# Editing a minibinder against regulatory protein AsnC

The target is regulatory protein AsnC.

Target sequence: MNSLDATDLKILLALIQDPRIQISELGDSLGVARNTAQNRVRRLIRAGVLNPGGREVDLEAVGYDVVAFITIEVSHRELDGVVSALRTIAQVLEVHEISGRGDVWCRMVATDTHNLQAALRQVLRIKGVIRTETVLALHTHIPYRTEPLISGLVKAAGN

Starting binder sequence: SERKIYEEIRGEFSAEALQDDEGFIATPYTIYPNGKILIVHFKADSEKDAEEKIENYYEEYKKSN

Computed backbone of the complex, before any changes:
Amino acid sequence: MNSLDATDLKILLALIQDPRIQISELGDSLGVARNTAQNRVRRLIRAGVLNPGGREVDLEAVGYDVVAFITIEVSHRELDGVVSALRTIAQVLEVHEISGRGDVWCRMVATDTHNLQAALRQVLRIKGVIRTETVLALHTHIPYRTEPLISGLVKAAGN
Amino acid sequence: SERKIYEEIRGEFSAEALQDDEGFIATPYTIYPNGKILIVHFKADSEKDAEEKIENYYEEYKKSN
């Protein structure tokens, strides 16, 4: 992937702040032609820097009040199968192979503690899962976000 | 359906073993003074295996605390 220039970074920031911005409006705000803005956005998507997007859903508002972080110990040579099985569980929001204690870490949501228990049993029943260790998010102080980082990169680029 | 086949409380440490249609599950858990909870699930081959895994986990917990 080629390095991002100042215009690229400004495009990323603008799209974070106003995901519905029209390409012409984006171009105007950046002082570039519409075709330039459009081509930059297409390149950023093709390069995997900018996701083609969808709206973020507030899962608590939909009824998923419980957030759990799960560390999974996996038996030898079963990692790929476990990850494949985790992919099929809708309540599993993200999965990482980790370098610390355990083999796999995931974020899970649930509607309540009973629903969480059922989901944890689903995970435990996956072939290759030896044990799970779960902690609950008591309060989310900072949700996932990218804007402050990208804003800083824009400033560092001096444009 | 599930049924509880073992339950134990030792201060901050609690544990249970359950049997359901797919086998035995050992669930040691700890409630820390700051309100944080650590919940662990192990597959087990029998009621005795579940109890043994709970006891082994408790011994490791004691060494860490």
């Amino acid at each position: 992937m080629n390095s991002l220039d100042a215009t690229d970074l400004k495009i990323l920031l603008a799209l974070i702040q106003d995901p519905r911005i029209q390409i012409s409006e984006l171009g105007d705000s950046l002082g570039v032609a519409r075709n330039t803005a459009q081509n930059r956005v297409r390149r950023l998507i093709r390069a995997g820097v900018l996701n083609p997007g969808g709206r973020e859903v507030d899962l608590e508002a939909v009824g998923y009040d419980v957030v759990a972080f799960i560390t999974i110990e996996v038996s030898h040579r079963e990692l790929d199968g476990v990850v494949s099985a985790l992919r099929t569980i809708a309540q599993v929001l993200e999965v990482h192979e980790i370098s610390g204690r355990g083999d796999v870490w995931c974020r899970m949501v649930a509607t309540d503690t009973h629903n969480l228990q059922a989901a944890l049993r689903q995970v435990l029943r996956i072939k290759g899962v030896i044990r799970t260790e779960t902690v609950l998010a008591l309060h989310t102080h900072i949700p996932y976000r990218t804007e402050p980082l990208i804003s800083g990169l824009v400033k560092a680029a001096g444009n | 359906s599930e049924r509880k086949i073992y339950e134990e409380i030792r201060g901050e440490f609690s544990a249970e073993a359950l049997q359901d249609d797919e086998g035995f599950i050992a669930t040691p858990y700890t409630i820390y003074p700051n309100g944080k909870i650590l919940i662990v699930h192990f597959k087990a081959d029998s009621e005795k295996d579940a109890e043994e895994k709970i006891e082994n986990y408790y011994e490791e917990y004691k060494k860490s605390n």

All structures here are computational predictions, and each outcome comes from scoring the modelled interface rather than from measurement.

## 1. F42->S

The edit F42->S, in the binder's fourth strand, leaves predicted affinity about where it was. Neither this design nor the starting one docks in a trustworthy way, so we cannot say what losing the aromatic ring does at the interface. The starting sequence remains the best design so far.

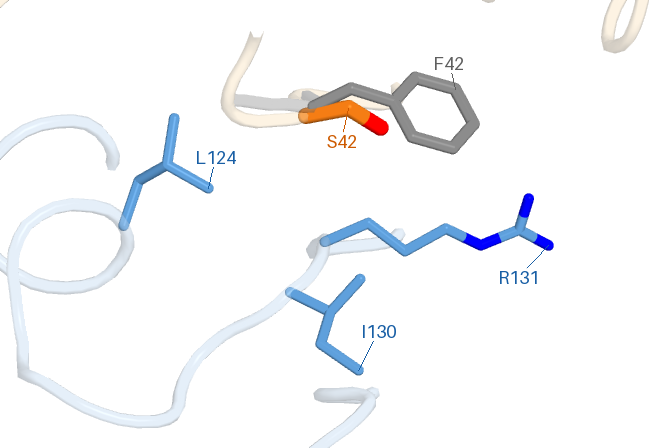
F42->S near target L124, I130 and R131, with the old side chain in gray, the new one in orange and target residues in blue. In every panel, a dashed line is a polar contact in that particular model; the text counts only contacts that most of the models share.

## 2. D20->W and K43->S

With D20->W in the second strand and K43->S in the fourth, predicted affinity falls. Both edits remove a charge, but the binder's placement is uncertain before and after, so there are no contacts to explain the loss. Neither edit is kept.

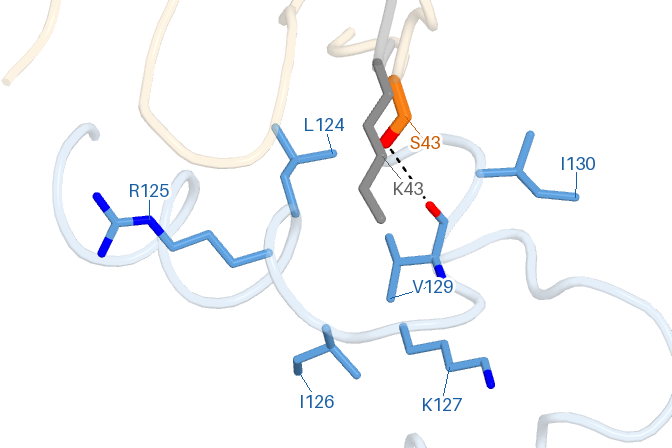
K43->S beside the target stretch that includes L124, R125, I126 and V129.

## 3. I25->F and K43->G

This design pairs I25->F in the third strand with K43->G and is predicted to bind more weakly than the start. Glycine generally destabilizes a strand, which could contribute, but the complex is still ill defined and the edits cannot be separated. Both are dropped.

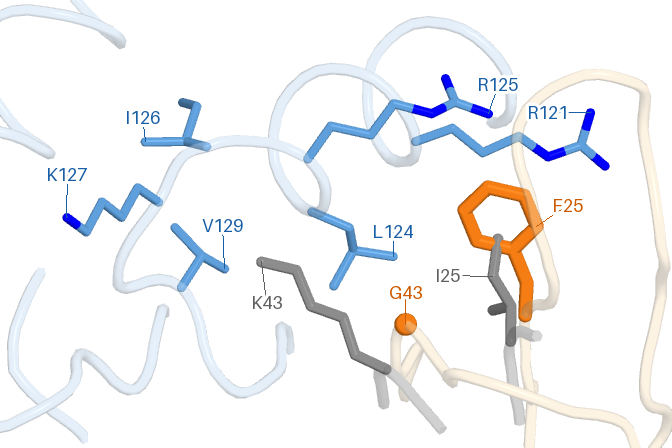
K43->G and I25->F, with target R121, L124, R125 and V129.

## 4. P28->S and I39->Y

Combining P28->S in the third strand with I39->Y in the fourth raises predicted affinity, making this the best design so far. The binder now sits in a definite position. Its Y39 lies against target L116, L120 and T134, and its main chain hydrogen-bonds to that of target T134, as neighboring strands do in a sheet.

Binder S28 makes no consistent contact with the target. Removing a proline may let the third strand form more regularly, or the tyrosine may help by covering the leucines, but we cannot assign the credit. Both edits carry forward.

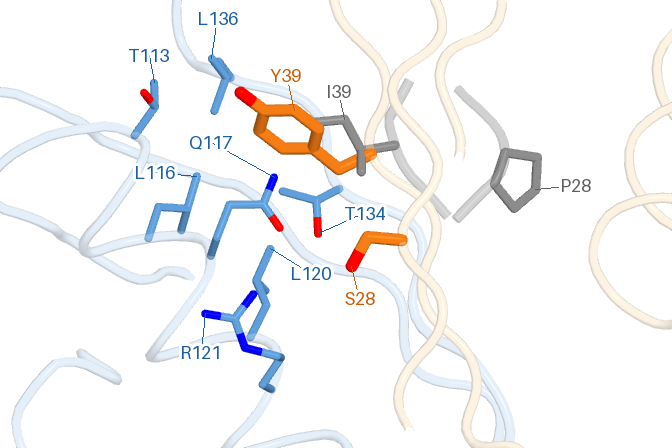
I39->Y and P28->S, with target L116, L120, R121 and T134.

## 5. A26->S, Y39->I and K43->F

Together, A26->S, Y39->I and K43->F give a design inferior by the score to design 4, and it is set aside. Beforehand, A26 in the binder's third strand grazes target L124, Y39 covers the target leucines, and binder K43 rests on target L124 while hydrogen-bonding to the backbone of L124 and V129. Afterward, the docking is unreliable again. A phenylalanine side chain cannot make the lysine's hydrogen bonds, though that is only one possible cause.

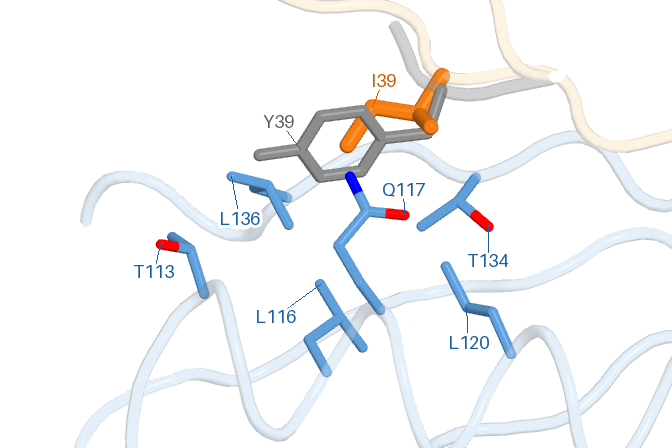
Y39->I facing target L116, L120, T134 and L136.

## 6. V40->R and H41->D

Predicted affinity falls when V40->R and H41->D are made side by side in the fourth strand. Binder H41 hydrogen-bonds to target Q117 and lies against L120 and L124. The aspartate keeps the backbone pairing with target T132 and adds a hydrogen bond to it, but gives up those helix contacts.

Binder R40 touches target E133, as the valine did, and forms a salt bridge with it, but also approaches the like charge of target R101. Elsewhere, binder Y57 leaves target R131, while L38 and Y39 of the binder gain some packing. Lost helix contacts and charge repulsion may outweigh the gains. Design 4 stands.

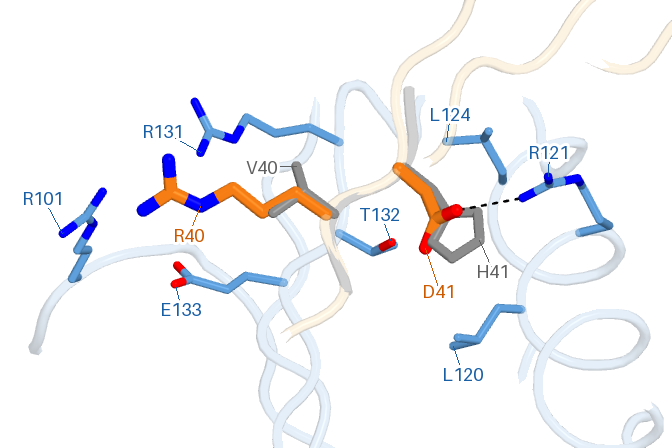
H41->D and V40->R among target R101, L120, L124, T132 and E133.

## 7. E2->W

With E2->W alone, in the first strand, the binder is predicted to bind more tightly, and the edit is kept. The glutamate lies against target R121 and forms a salt bridge with it. Tryptophan gives up the ion pair but stays against the arginine. A broad indole can cover both the aliphatic stem and the guanidinium group, which plausibly counts for more here than charge pairing.

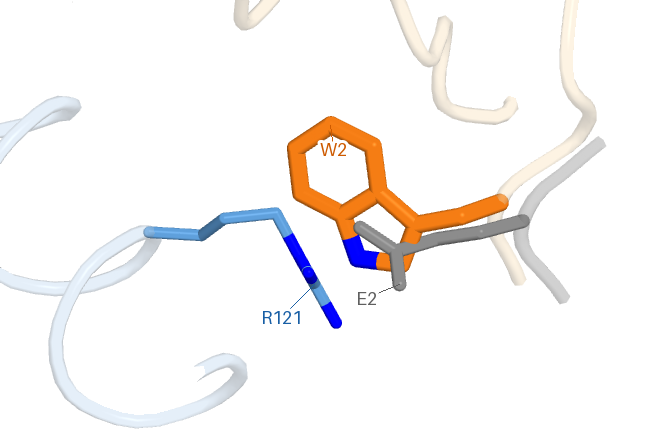
E2->W next to target R121.

## 8. E8->A, T27->A and N56->S

The edits E8->A, T27->A and N56->S, in the first strand, third strand and helix respectively, bring a large rise in predicted affinity. None of the old side chains contacts the target consistently, and of the new ones only A27 brushes it, at target L124. Elsewhere, binder Y57 gains a hydrogen bond to target R131, and binder V40 moves off target E133.

These contacts hardly account for so large a gain, which may reflect how the binder folds or seats itself. All three edits carry forward in the new best design so far.

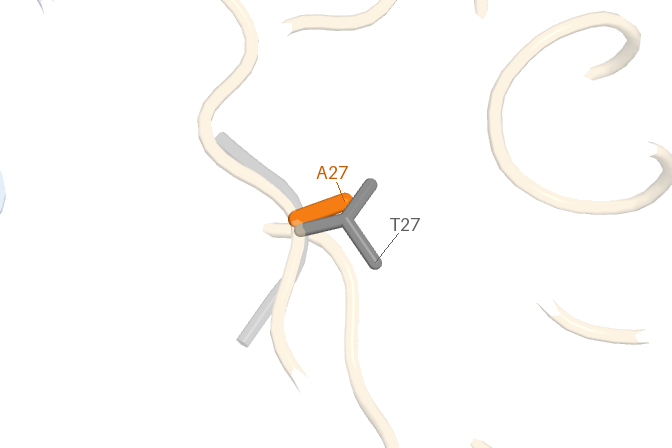
T27->A, with no target residue near enough to be drawn.

## 9. A27->M, H41->S and F42->P

A design carrying A27->M, H41->S and F42->P is far inferior by the score and is discarded. It no longer has a dependable placement on the target. Serine is probably too short to replace H41 against target Q117, L120 and L124. Proline removes the ring that lay on target R131 and could distort the strand right beside its pairing with target T132. Methionine also adds bulk near target L124, so any of the three may contribute.

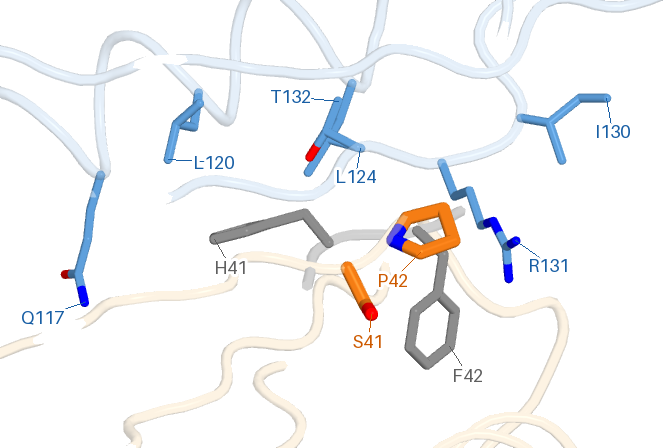
H41->S and F42->P, with target Q117, L120, L124, R131 and T132.

## 10. F42->L

On its own, F42->L makes predicted affinity fall sharply. Both side chains lie against target R131, so a simple loss of contact is not the explanation. A flat ring may suit the planar guanidinium better than a branched chain does. Serine made little difference here in design 1, but that binder had no well-defined interface to lose. F42 stays.

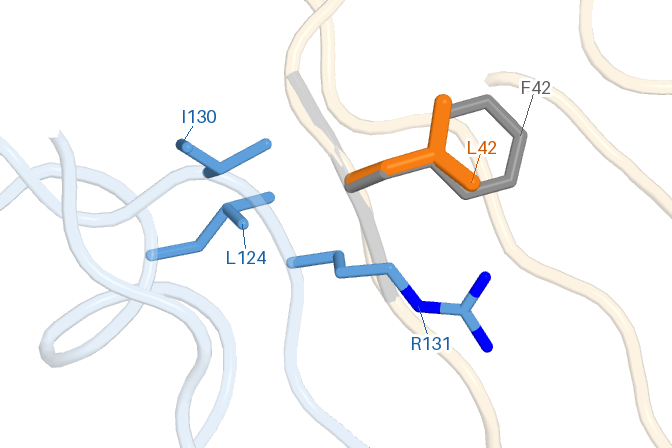
F42->L beside target L124, I130 and R131.

## 11. F24->I and K43->Y

Making F24->I and K43->Y yields a binder predicted to bind much more weakly, and neither is kept. In the best design so far, F24 in the third strand and K43 both press on target L124 and R125, and the lysine hydrogen-bonds to the target backbone at L124, I126 and V129. An ammonium group is well suited to the carbonyls left free where a helix ends. The edited binder cannot be placed reliably, and disturbing either residue could be responsible.

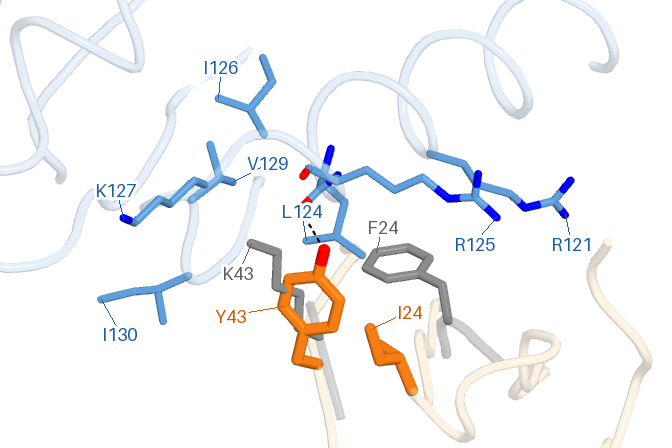
K43->Y and F24->I, with target L124, R125, I126 and V129.

## 12. W2->E

The reversion W2->E lowers predicted affinity by a large margin. Glutamate recovers the salt bridge to target R121, but the tryptophan's packing is gone. Binder I37 also loses target L136, while binder V40 regains target E133. This agrees with design 7: covering this arginine seems worth more than matching its charge. W2 is retained.

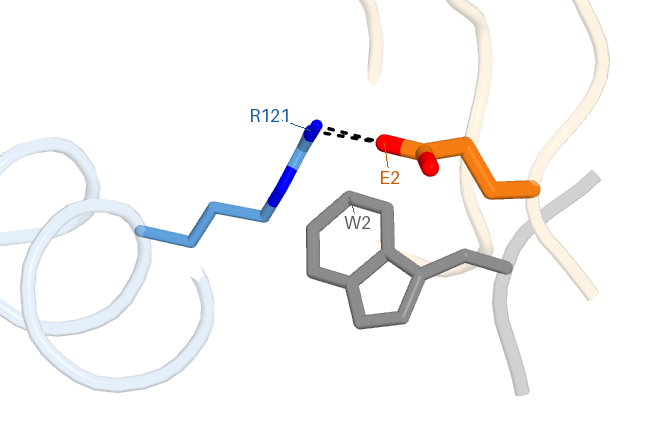
W2->E next to target R121.

## 13. G35->K, K43->Y and Y57->F

With G35->K, K43->Y and Y57->F, the design is far inferior by the score. Binder position 35, in a loop, has no lasting target contact either way. The new Y43 lies on target L124 and I130 but lacks the lysine's hydrogen bonds to the backbone. Likewise, binder F57 stays against target R131 but has no hydroxyl to bond with it. The lost hydrogen bonds are a likely cause, though no edit is isolated. Design 8 remains the best design so far.

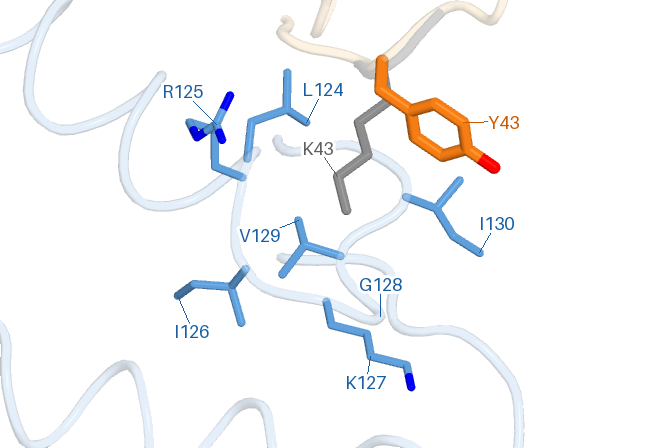
K43->Y alongside the target segment from L124 to I130.

## 14. Y39->I

Made alone, Y39->I leaves predicted affinity essentially unchanged. Isoleucine preserves the backbone pairing with target T134 but loses the ring's contacts with target L116, T134 and L136. Binder F42 and Y57 also lose their packing on target R131, and binder K43 on target R125. The contacts do not explain why this costs so little. The tyrosine appears dispensable in this background, a reason not to credit it alone for design 4. With no gain, the edit is not adopted.

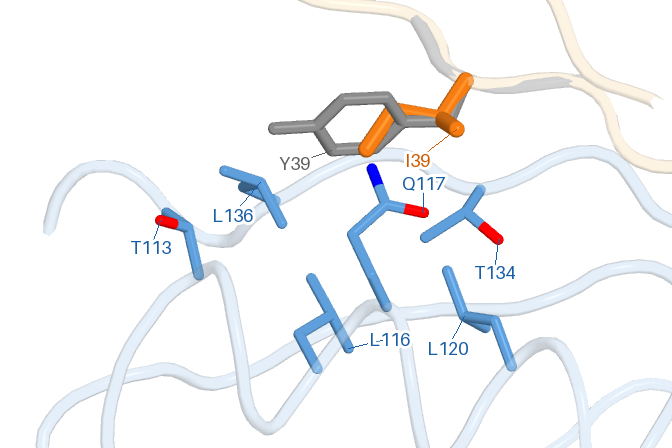
Y39->I, with target L116, L120, T134 and L136.

## 15. Y39->E

At the same position, Y39->E is predicted to weaken binding. Glutamate keeps the backbone pairing and adds a hydrogen bond to target Q117, but loses the tyrosine's packing. Binder A26 and V40 also slip off target R121 and R131, respectively. Since isoleucine gives up the ring's contacts without penalty, the likelier trouble is a charge beside the nonpolar target L116 and L136. Y39 stays.

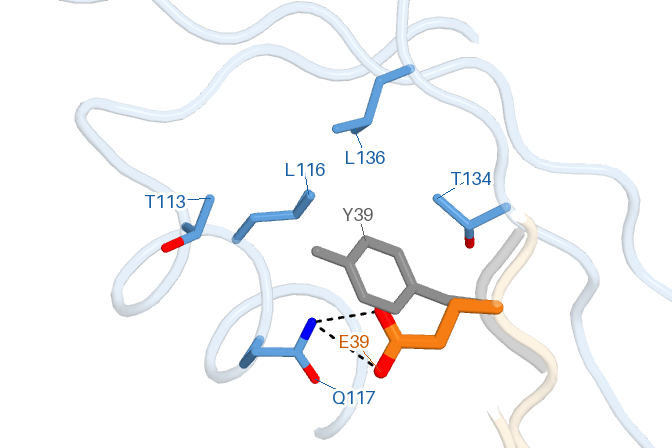
Y39->E near target L116, Q117, T134 and L136.

## 16. K36->G and L38->V

After K36->G and L38->V, predicted affinity drops steeply. Binder K36, in the loop before the fourth strand, leans on target L138, and glycine loses that contact. Binder L38 only skims target E133, T134 and V135, whereas valine settles against E133. The lost contact and a more flexible loop could explain the result, but the valine may share the blame. Both edits are dropped.

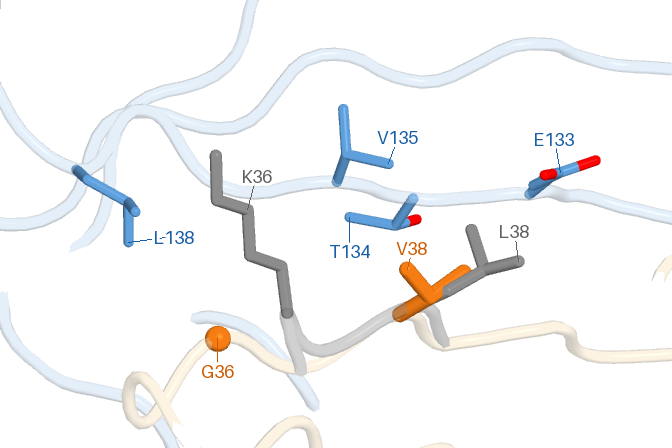
L38->V and K36->G along target E133, T134, V135 and L138.

## 17. E12->N and Y39->I

Pairing E12->N with Y39->I gives a design predicted to bind far more weakly, and it is not kept. Binder position 12 is in a loop with no regular target contact before or after, and I39 still pairs with target T134. Yet binder F24 loses target L124 and R125, and binder A26 loses target R121, while binder I25 and V40 pick up target L124 and E133. Because Y39->I alone was neutral, E12->N or the combination appears responsible, perhaps by shifting the third strand.

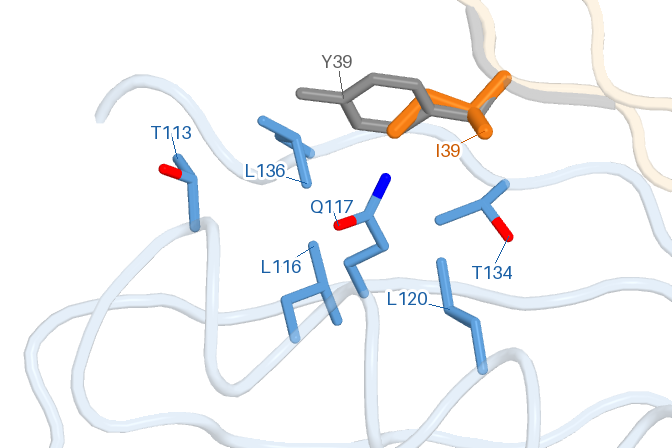
Y39->I opposite target L116, Q117, L120 and T134.

## The best design and what the target wants

Design 8 is the best overall and is predicted to bind far more tightly than the start. It carries E2->W, E8->A, T27->A, P28->S, I39->Y and N56->S.

Final sequence: SWRKIYEAIRGEFSAEALQDDEGFIAASYTIYPNGKILYVHFKADSEKDAEEKIESYYEEYKKSN

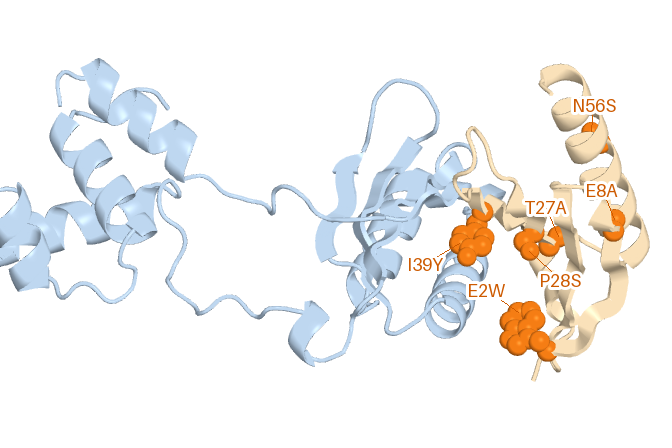
The whole complex, with the target in pale blue, the binder in pale orange and side chains that differ from the start as orange spheres.

The predictions favor a binder strand that pairs with the target's strand, joining the backbone at binder positions 39 and 41 to target T134 and T132. Position 39 accepts tyrosine or isoleucine but does worse with glutamate. Histidine at 41 reaches the target helix, and lysine at 43 bonds to the backbone where that helix ends. Every design replacing either is inferior by the score, although each also carries other edits.

The target's arginines are best served, in these models, by aromatic rings. Single edits support tryptophan at binder position 2 against target R121 and phenylalanine at 42 against target R131. Less directly, the predictions favor binder Y57 on target R131, binder K36 on target L138, and binder F24 on target L124 and R125, with binder D20 and E22 supplying salt bridges to R125.

The models argue against trading the rings at 2 and 42 for glutamate or leucine, and against placing acids beside the target's leucines. More tentatively, they disfavor proline or glycine in or near the pairing strand. They are also sensitive to residues that scarcely meet the target, so those positions should not be assumed free to change.